One tyrosine, on a strand of the [ribosomal protein bS18]-alanine N-acetyltransferase of Wolinella succinogenes, meets three side chains of the starting nanobody. This enzyme is our target, and the nanobody is our binder. Every structure here is computed, and each effect reflects how a prediction rates the interface, with nothing measured.

Target: MPALERLEQESFSASDYPLSRANFLYHIKRENPLFLAYEEGWVLGYALGLLRPKSLRLYSLAVGIEYRHQGVGKRLLEGVMEEAMRLGKKEVTLEVRESNQRARILYEKAGFELWKRLEGYYPDGEAGVRLRKALS

Starting nanobody: EVQLLESGGGLVQPGGSLRLSCAASGRISSFIATAWFRQAPGKERELVSEIFINDSTNYADSVKGRFTISRDNSKNTLYLQMNSLKPEDTAVYYCNAILAVDGELYRYWGQGTLVTVSS

The two are predicted to dock like this:
């Protein structure tokens, strides 16, 4: 099924894709675990991590626009935190643009807390915020 | 906009080999996934192989052990090495890439290159 162009062209269409239909795949390489919401060659969303001795840094997370508001981002983030716990990490950390309210709400609802504001962090001069979540 | 251009298709005998190339206009190391798909006449387009940003790979069962996906980040090029080719591998092969920008996923397709496996 040629799902790629349909995803871009349908990015604003009604989303009734149940979370139970997505296959959540974890492709673990030693330093860069990759988490996918995936269906038959079709990446619906992803999260990419970077392993540190005591933490997992969530490097990036994105979801196709028509799959937003269906819990795909939450499920990907849960996968990240489960893997960090399995590996014995003490925390998960991430950086996000200060202006990115949608992403910040997602992370705050998942229990992440503001750790540090980073002046001029992004190439265009925008500040970032560093968030963290302690793992038991 | 990312542009993808496939090359390396052609006519080959059963048991032969071909190497497909896909030149990308963007930094291939930044793509979340790059992949080869194929479409035989009268059939649905199907995934052949993919390589992800963390270098993990996936292969369709029908090509495992015969095809190898790889990329050269310095040349912004994705490759598909196809060995032990069969008539059933006859198809147009398409390069595909997924890029994330500001939390949005974008997908790009090349125009395809024809592979014909025939006596």
């Amino acid at each position: 099924m040629p799902a790629l162009e349909r995803l871009e062209q349908e990015s604003f269409s009604a989303s009734d894709y149940p979370l139970s239909r997505a296959n959540f795949l974890y492709h673990i390489k030693r330093e860069n675990p990759l988490f996918l919401a995936y269906e038959e060659g079709w990446v619906l969303g992803y999260a990419l991590g970077l392993l540190r001795p005591k933490s997992l840094r969530l490097y990036s997370l994105a979801v196709g626009i028509e799959y937003r508001h269906q819990g795909v981002g939450k499920r990907l983030l849960e996968g990240v935190m489960e893997e960090a716990m399995r590996l014995g990490k003490k925390e998960v950390t991430l950086e996000v643009r200060e202006s990115n309210q949608r992403a910040r709400i997602l992370y705050e609802k998942a229990g992440f807390e503001l750790w540090k504001r980073l002046e001029g962090y992004y190439p265009d001069g925008e500040a970032g915020v560093r968030l963290r979540k302690a793992l038991s | 906009e990312v542009q993808l251009l496939e090359s390396g298709g052609g006519l080959v005998q059963p048991g032969g080999s071909l190497r497909l190339s896909c030149a990308a206009s963007g930094r291939i190391s930044s793509f979340i996934a790059t992949a080869w798909f194929r479409q035989a006449p009268g059939k649905e387009r199907e995934l052949v192989s993919e390589i992800f940003i963390n270098d993990s790979t996936n292969y369709a069962d029908s090509v495992k052990g015969r095809f190898t996906i790889s990329r050269d980040n310095s040349k912004n090029t994705l490759y598909l090495q196809m060995n032990s080719l069969k008539p059933e591998d006859t198809a147009v092969y398409y390069c595909n890439a997924i890029l994330a920008v500001d939390g949005e996923l974008y997908r790009y397709w090349g125009q395809g290159t024809l592979v014909t496996v025939s006596s």

Numbering runs sequentially along each chain, without an antibody scheme. Mutations are always in the binder, and each mutant is compared with the template, the best design so far.

## Positions 50 and 108

Problem: What does E50P+Y108L, spanning CDR2 and CDR3, do to the starting design?

Solution: It underperforms badly in silico. Binder Glu50 packs against and hydrogen-bonds to target Tyr38, while binder Tyr108 has no steady contact. The mutant cannot be placed confidently. Proline may distort the backbone, though the two mutations are not separated.

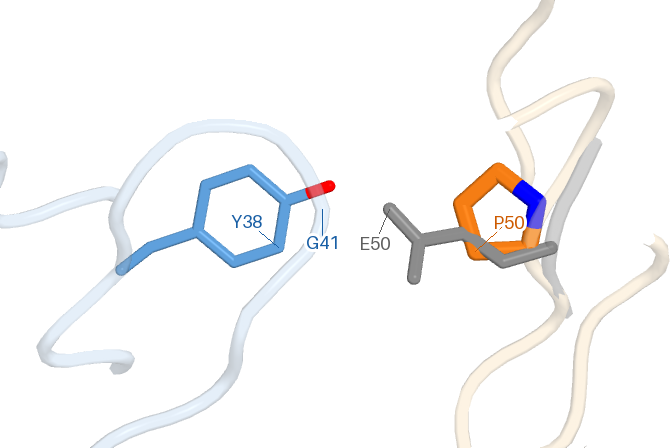
E50P on the template's pose, with the old side chain gray, the new one orange, and target Tyr38 and Gly41 blue. The close-ups each come from a single predicted structure, whose polar contacts are dashed; only those that persist from model to model count as bonds in the text.

## Positions 103, 107 and 108

Problem: How does CDR3 take G103R+R107Y+Y108L?

Solution: The calculation strongly disfavors it. Binder Gly103 only grazes target Leu61, Ala62 and Val63, whereas binder Arg107 rests on target Trp42 and hydrogen-bonds to the Val43 backbone. No reliable pose emerges, so blame cannot be assigned.

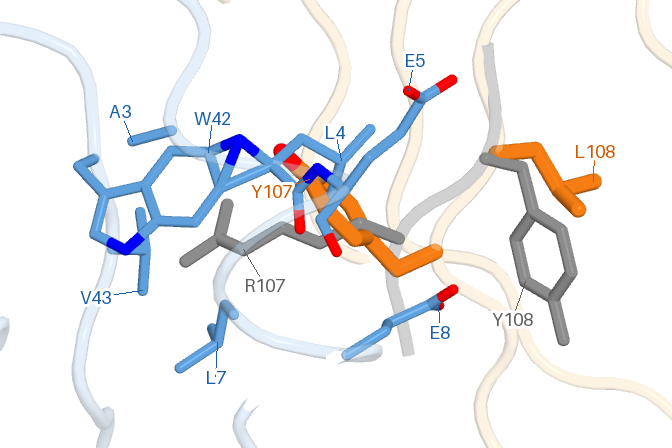
R107Y+Y108L on the template's pose, with target residues including Trp42 and Val43.

## Position 32

Problem: Does I32Y suit CDR1?

Solution: This is a much poorer predicted binder. Binder Ile32 packs against target Tyr46, and with tyrosine there the pose becomes uncertain. The spot probably fits a compact aliphatic group better than a long aromatic one.

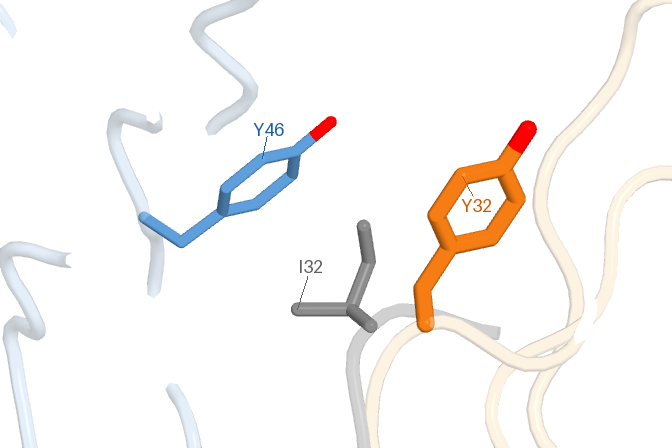
I32Y on the template's pose, beside target Tyr46.

## Position 103

Problem: What happens when G103I gives this CDR3 position a side chain?

Solution: The mutant outperforms the template in silico and replaces it. Where glycine hardly made contact, Ile103 packs on the target helix at Arg102 and Ala103 and forms a backbone hydrogen bond with target Val63.

The pose shifts too. Binder Asp102 gains a hydrogen bond to target Asn100, binder Glu104 a salt bridge to target Arg102, and binder Leu105 its own backbone bond to Val63. A branched hydrophobic side chain plausibly both fills space and steadies the loop.

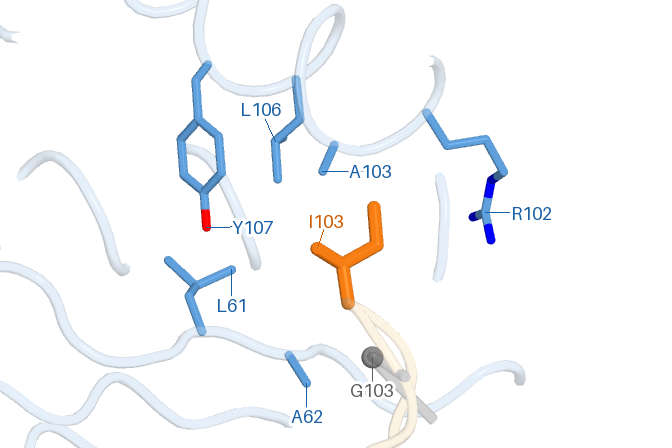
G103I among target Leu61, Ala62, Arg102 and Ala103.

## Position 100

Problem: What is the hydroxyl of A100S worth in CDR3?

Solution: The prediction hardly moves, and alanine stays. Both side chains pack on target Tyr46, and serine adds a hydrogen bond to it. That bond may merely repay the cost of taking the hydroxyl out of water.

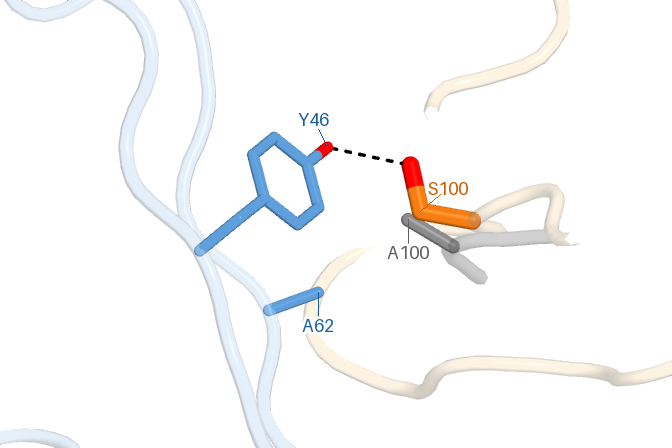
A100S beside target Tyr46 and Ala62.

## Positions 103 and 107

Problem: How does I103N+R107P fare in CDR3?

Solution: It is heavily disfavored by the calculation. Binder Asn103 keeps the Val63 backbone bond and adds hydrogen bonds to target Asn100 and the Leu61 backbone, but loses the helix packing. Binder Pro107 touches target Leu4, giving up arginine's contacts with Trp42 and Val43 and its salt bridge to Glu66. The three neighboring bonds gained with G103I also vanish. Either mutation could be responsible.

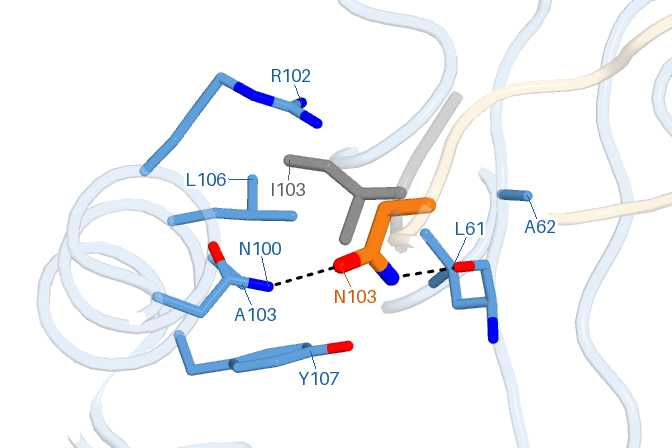
I103N near target Leu61, Asn100, Arg102 and Ala103.

## Position 58

Problem: What follows when N58I makes a polar CDR2 residue hydrophobic?

Solution: The mutant ties with the template in silico and is not kept. Binder Asn58's hydrogen bond to target Tyr38 gives way to packing on His27 and Tyr38. Binder Phe52 gains contact with target Val43, while binder Glu50 stops packing on Tyr38. The exchanges seem to cancel.

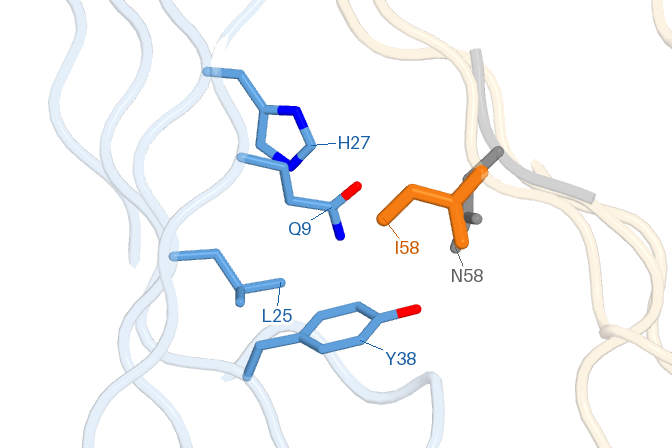
N58I with target His27 and Tyr38.

## Positions 103 and 106

Problem: What comes of I103V+Y106W in CDR3?

Solution: A far poorer predicted binder results. Binder Val103 only brushes the target, without isoleucine's helix packing or backbone bond. Binder Tyr106 had grazed target Ile65, while tryptophan packs on Arg6. The salt bridge from binder Glu104 to target Arg102 is lost. Valine may be too short, but tryptophan could also displace the loop.

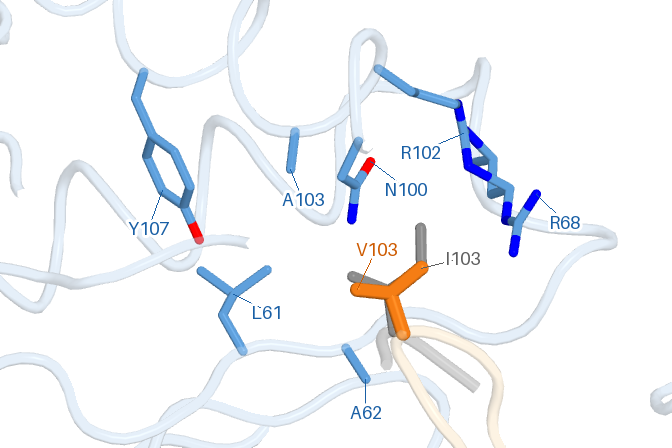
I103V near target Val63, Arg102 and Ala103.

## Positions 53 and 106

Problem: How is I53Y+Y106P, in CDR2 and CDR3, received?

Solution: It underperforms by a wide margin in silico. In the template, binder Ile53 packs on target Leu48, and binder Tyr106 has just its light touch on Ile65. The mutant finds no dependable pose. Crowding at Leu48 and a proline kink in CDR3 are both possible causes.

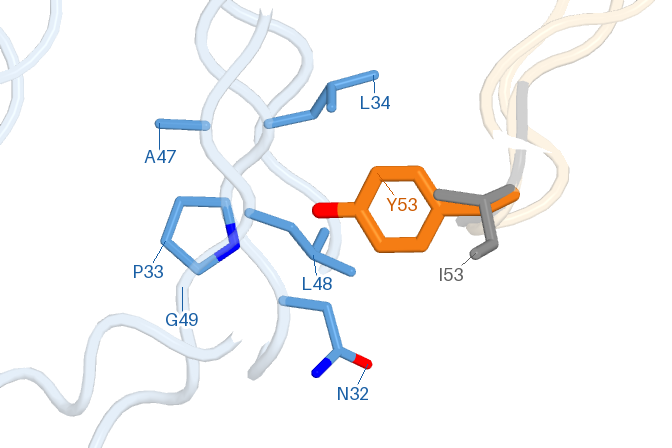
I53Y on the template's pose, near target Leu34 and Leu48.

## Positions 54 and 104

Problem: What does the calculation make of N54S+E104R, in CDR2 and CDR3?

Solution: It disfavors the pair sharply. Binder Asn54 hydrogen-bonds to the backbone of target His27 and Asn32, and binder Glu104 forms salt bridges with target Arg68 and Arg102. The mutant's placement is uncertain. An arginine facing two others should be repelled, although the shorter serine may contribute.

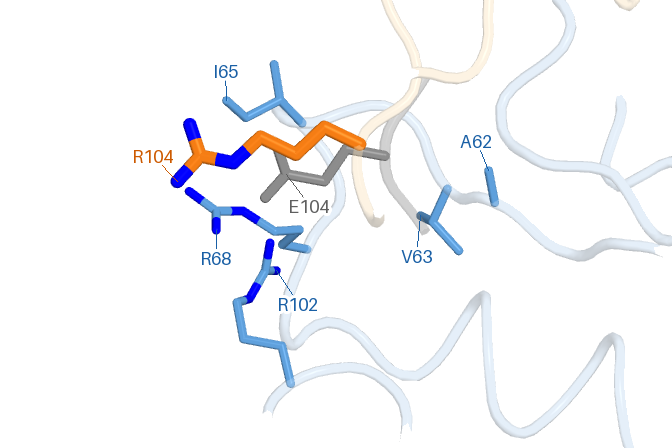
E104R on the template's pose, with target Ile65, Arg68 and Arg102.

## Positions 103 and 105

Problem: Where does I103D+L105V leave CDR3?

Solution: The mutant is a far weaker predicted binder. Both original residues bond to the backbone of target Val63, and binder Leu105 also packs on target Gly45, Tyr46 and Ala62 through Gly64. No trustworthy pose remains. Aspartate seems ill suited to isoleucine's packing role, but it does not act alone here.

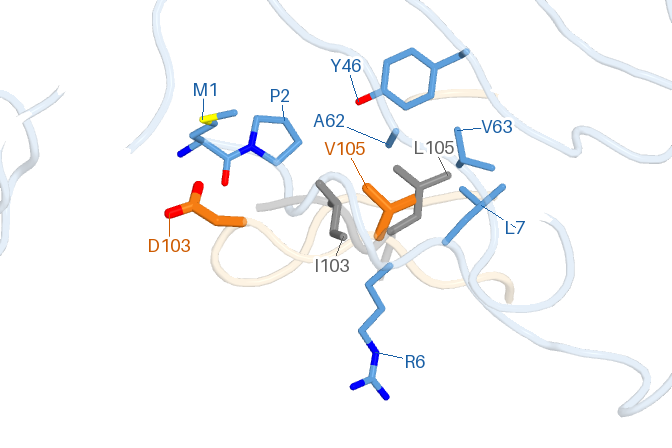
L105V+I103D, with target residues including Tyr46, Ala62 and Val63.

## Position 105

Problem: What does L105V do by itself?

Solution: It too falls far behind in silico, again without a convincing pose, so this mutation could account for the previous result. Valine is shorter and branches nearer the backbone, and probably cannot fill leucine's place between target Tyr46 and Val63.

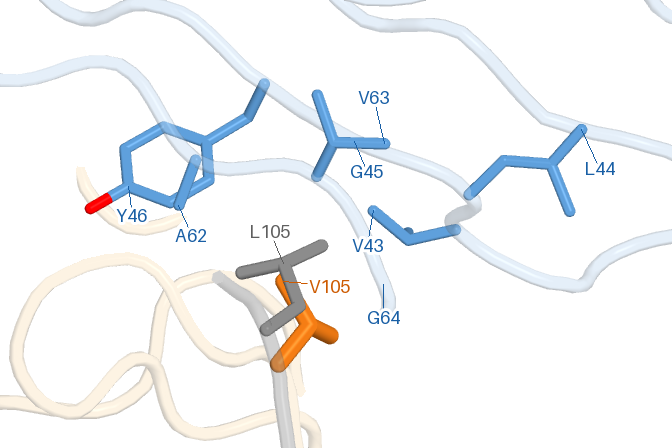
L105V among target Gly45, Tyr46, Ala62, Val63 and Gly64.

## Positions 31 and 104

Problem: How does F31I+E104D, in CDR1 and CDR3, compare?

Solution: The calculation favors it, and it becomes the template. Binder position 31 has no steady contact before or after, and Asp104 keeps both salt bridges to target Arg68 and Arg102.

Elsewhere, binder Phe37 and Phe52 gain packing on target Trp42 and Val43, respectively. Binder Asp55 gains a backbone hydrogen bond with target Lys29, while binder Asn54 loses its bond to His27. The shorter acid may seat the binder differently, but neither mutation can be credited alone.

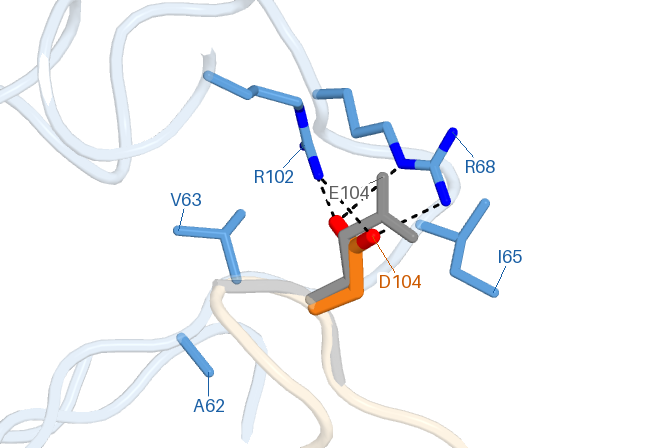
E104D with target Ile65, Arg68 and Arg102.

## Positions 34, 50 and 57

Problem: What is the effect of T34L+E50Y+T57I, across CDR1 and CDR2?

Solution: This is a better predicted binder, and all three mutations carry forward. Binder positions 34 and 57 make no steady contact in either form. Binder Tyr50 loses glutamate's hydrogen bond to target Tyr38, but packs on Tyr38, Gly41 and Val43 and hydrogen-bonds to the backbone of the latter two. A ring tipped with a hydroxyl suits such a mixed surface, making E50Y a likely, though unisolated, contributor.

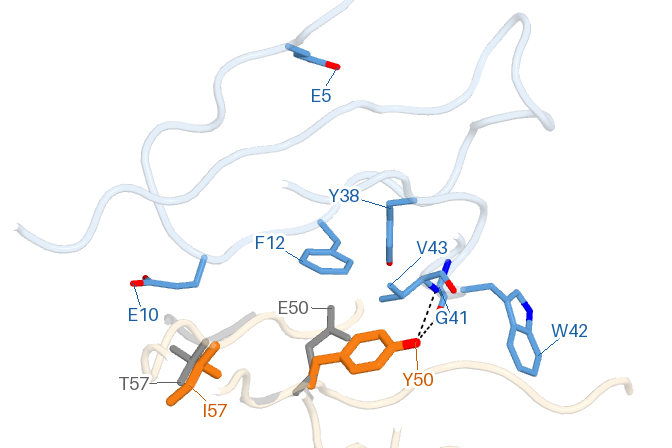
E50Y+T57I, with target residues including Tyr38, Gly41 and Val43.

## Positions 52 and 98

Problem: Does F52Y+I98L, in CDR2 and CDR3, matter?

Solution: The calculation is about indifferent, and the template stands. Binder Tyr52 keeps phenylalanine's packing on target Leu34 and Leu36 but loses Val43, which binder residue 98 touches in either form. Binder Asp55 gains packing on target Lys29, and binder Leu105 a backbone bond with Ile65. These conservative swaps appear to balance out.

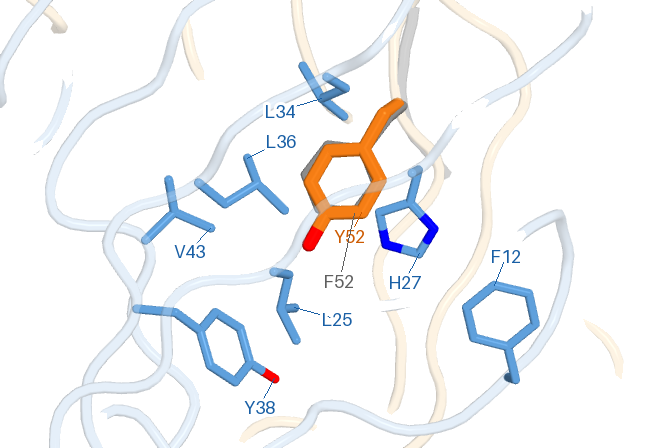
F52Y near target Leu34, Leu36 and Val43.

## Position 56

Problem: What does a negative charge from S56D bring to CDR2?

Solution: The mutant underperforms in silico, so serine stays. Both residues pack on target His27. Aspartate adds a hydrogen bond to it, and binder Asp102 gains a salt bridge to target Arg102. These contacts do not explain the decline; partly burying a charge may be costly.

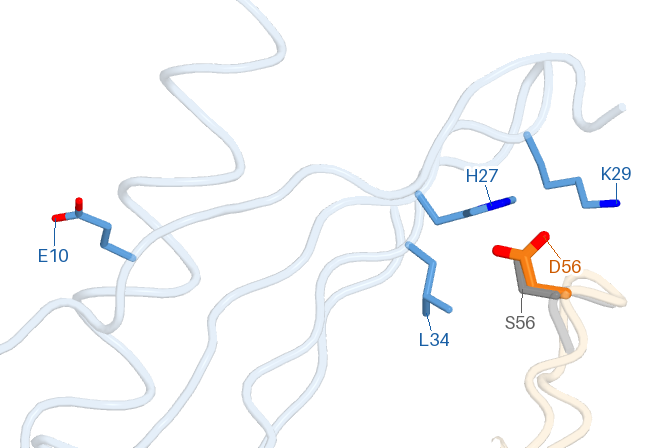
S56D near target His27 and Lys29.

## What the target wants

The best design carries F31I+T34L+E50Y+T57I+G103I+E104D. It is a much better predicted binder than the start, with a moderately confident interface.

Final nanobody: EVQLLESGGGLVQPGGSLRLSCAASGRISSIIALAWFRQAPGKERELVSYIFINDSINYADSVKGRFTISRDNSKNTLYLQMNSLKPEDTAVYYCNAILAVDIDLYRYWGQGTLVTVSS

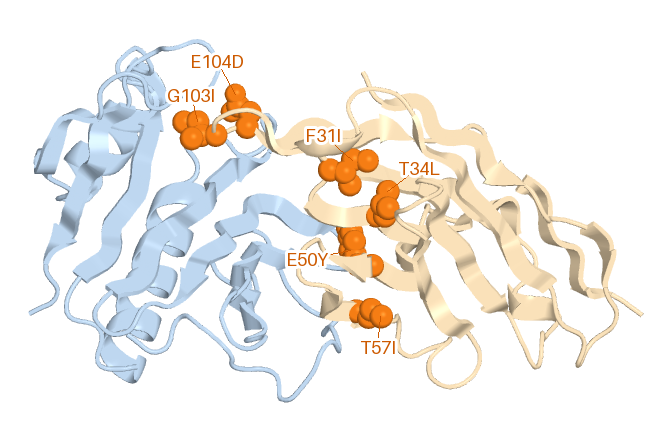
The final complex, with the target pale blue, the binder pale orange and the mutated side chains as orange spheres.

The predictions favor a CDR3 that pairs its backbone with target Val63. They favor isoleucine at binder position 103 against the helix, an acid at 104 facing target Arg68 and Arg102, and leucine at 105 beside target Tyr46, which binder Ile32 also touches. In CDR2, the preferred design has tyrosine at 50 across target Tyr38, Gly41 and Val43, and an aromatic ring at 52 on target Leu34 and Leu36.

The calculation argues directly against tyrosine at binder position 32, valine at 105 and aspartate at 56. Prolines at 50, 106 or 107, arginine at 104, and the other replacements tried at 103 are suspect, but appear only in combinations. An extra hydrogen bond, by itself, is no promise of a better predicted binder.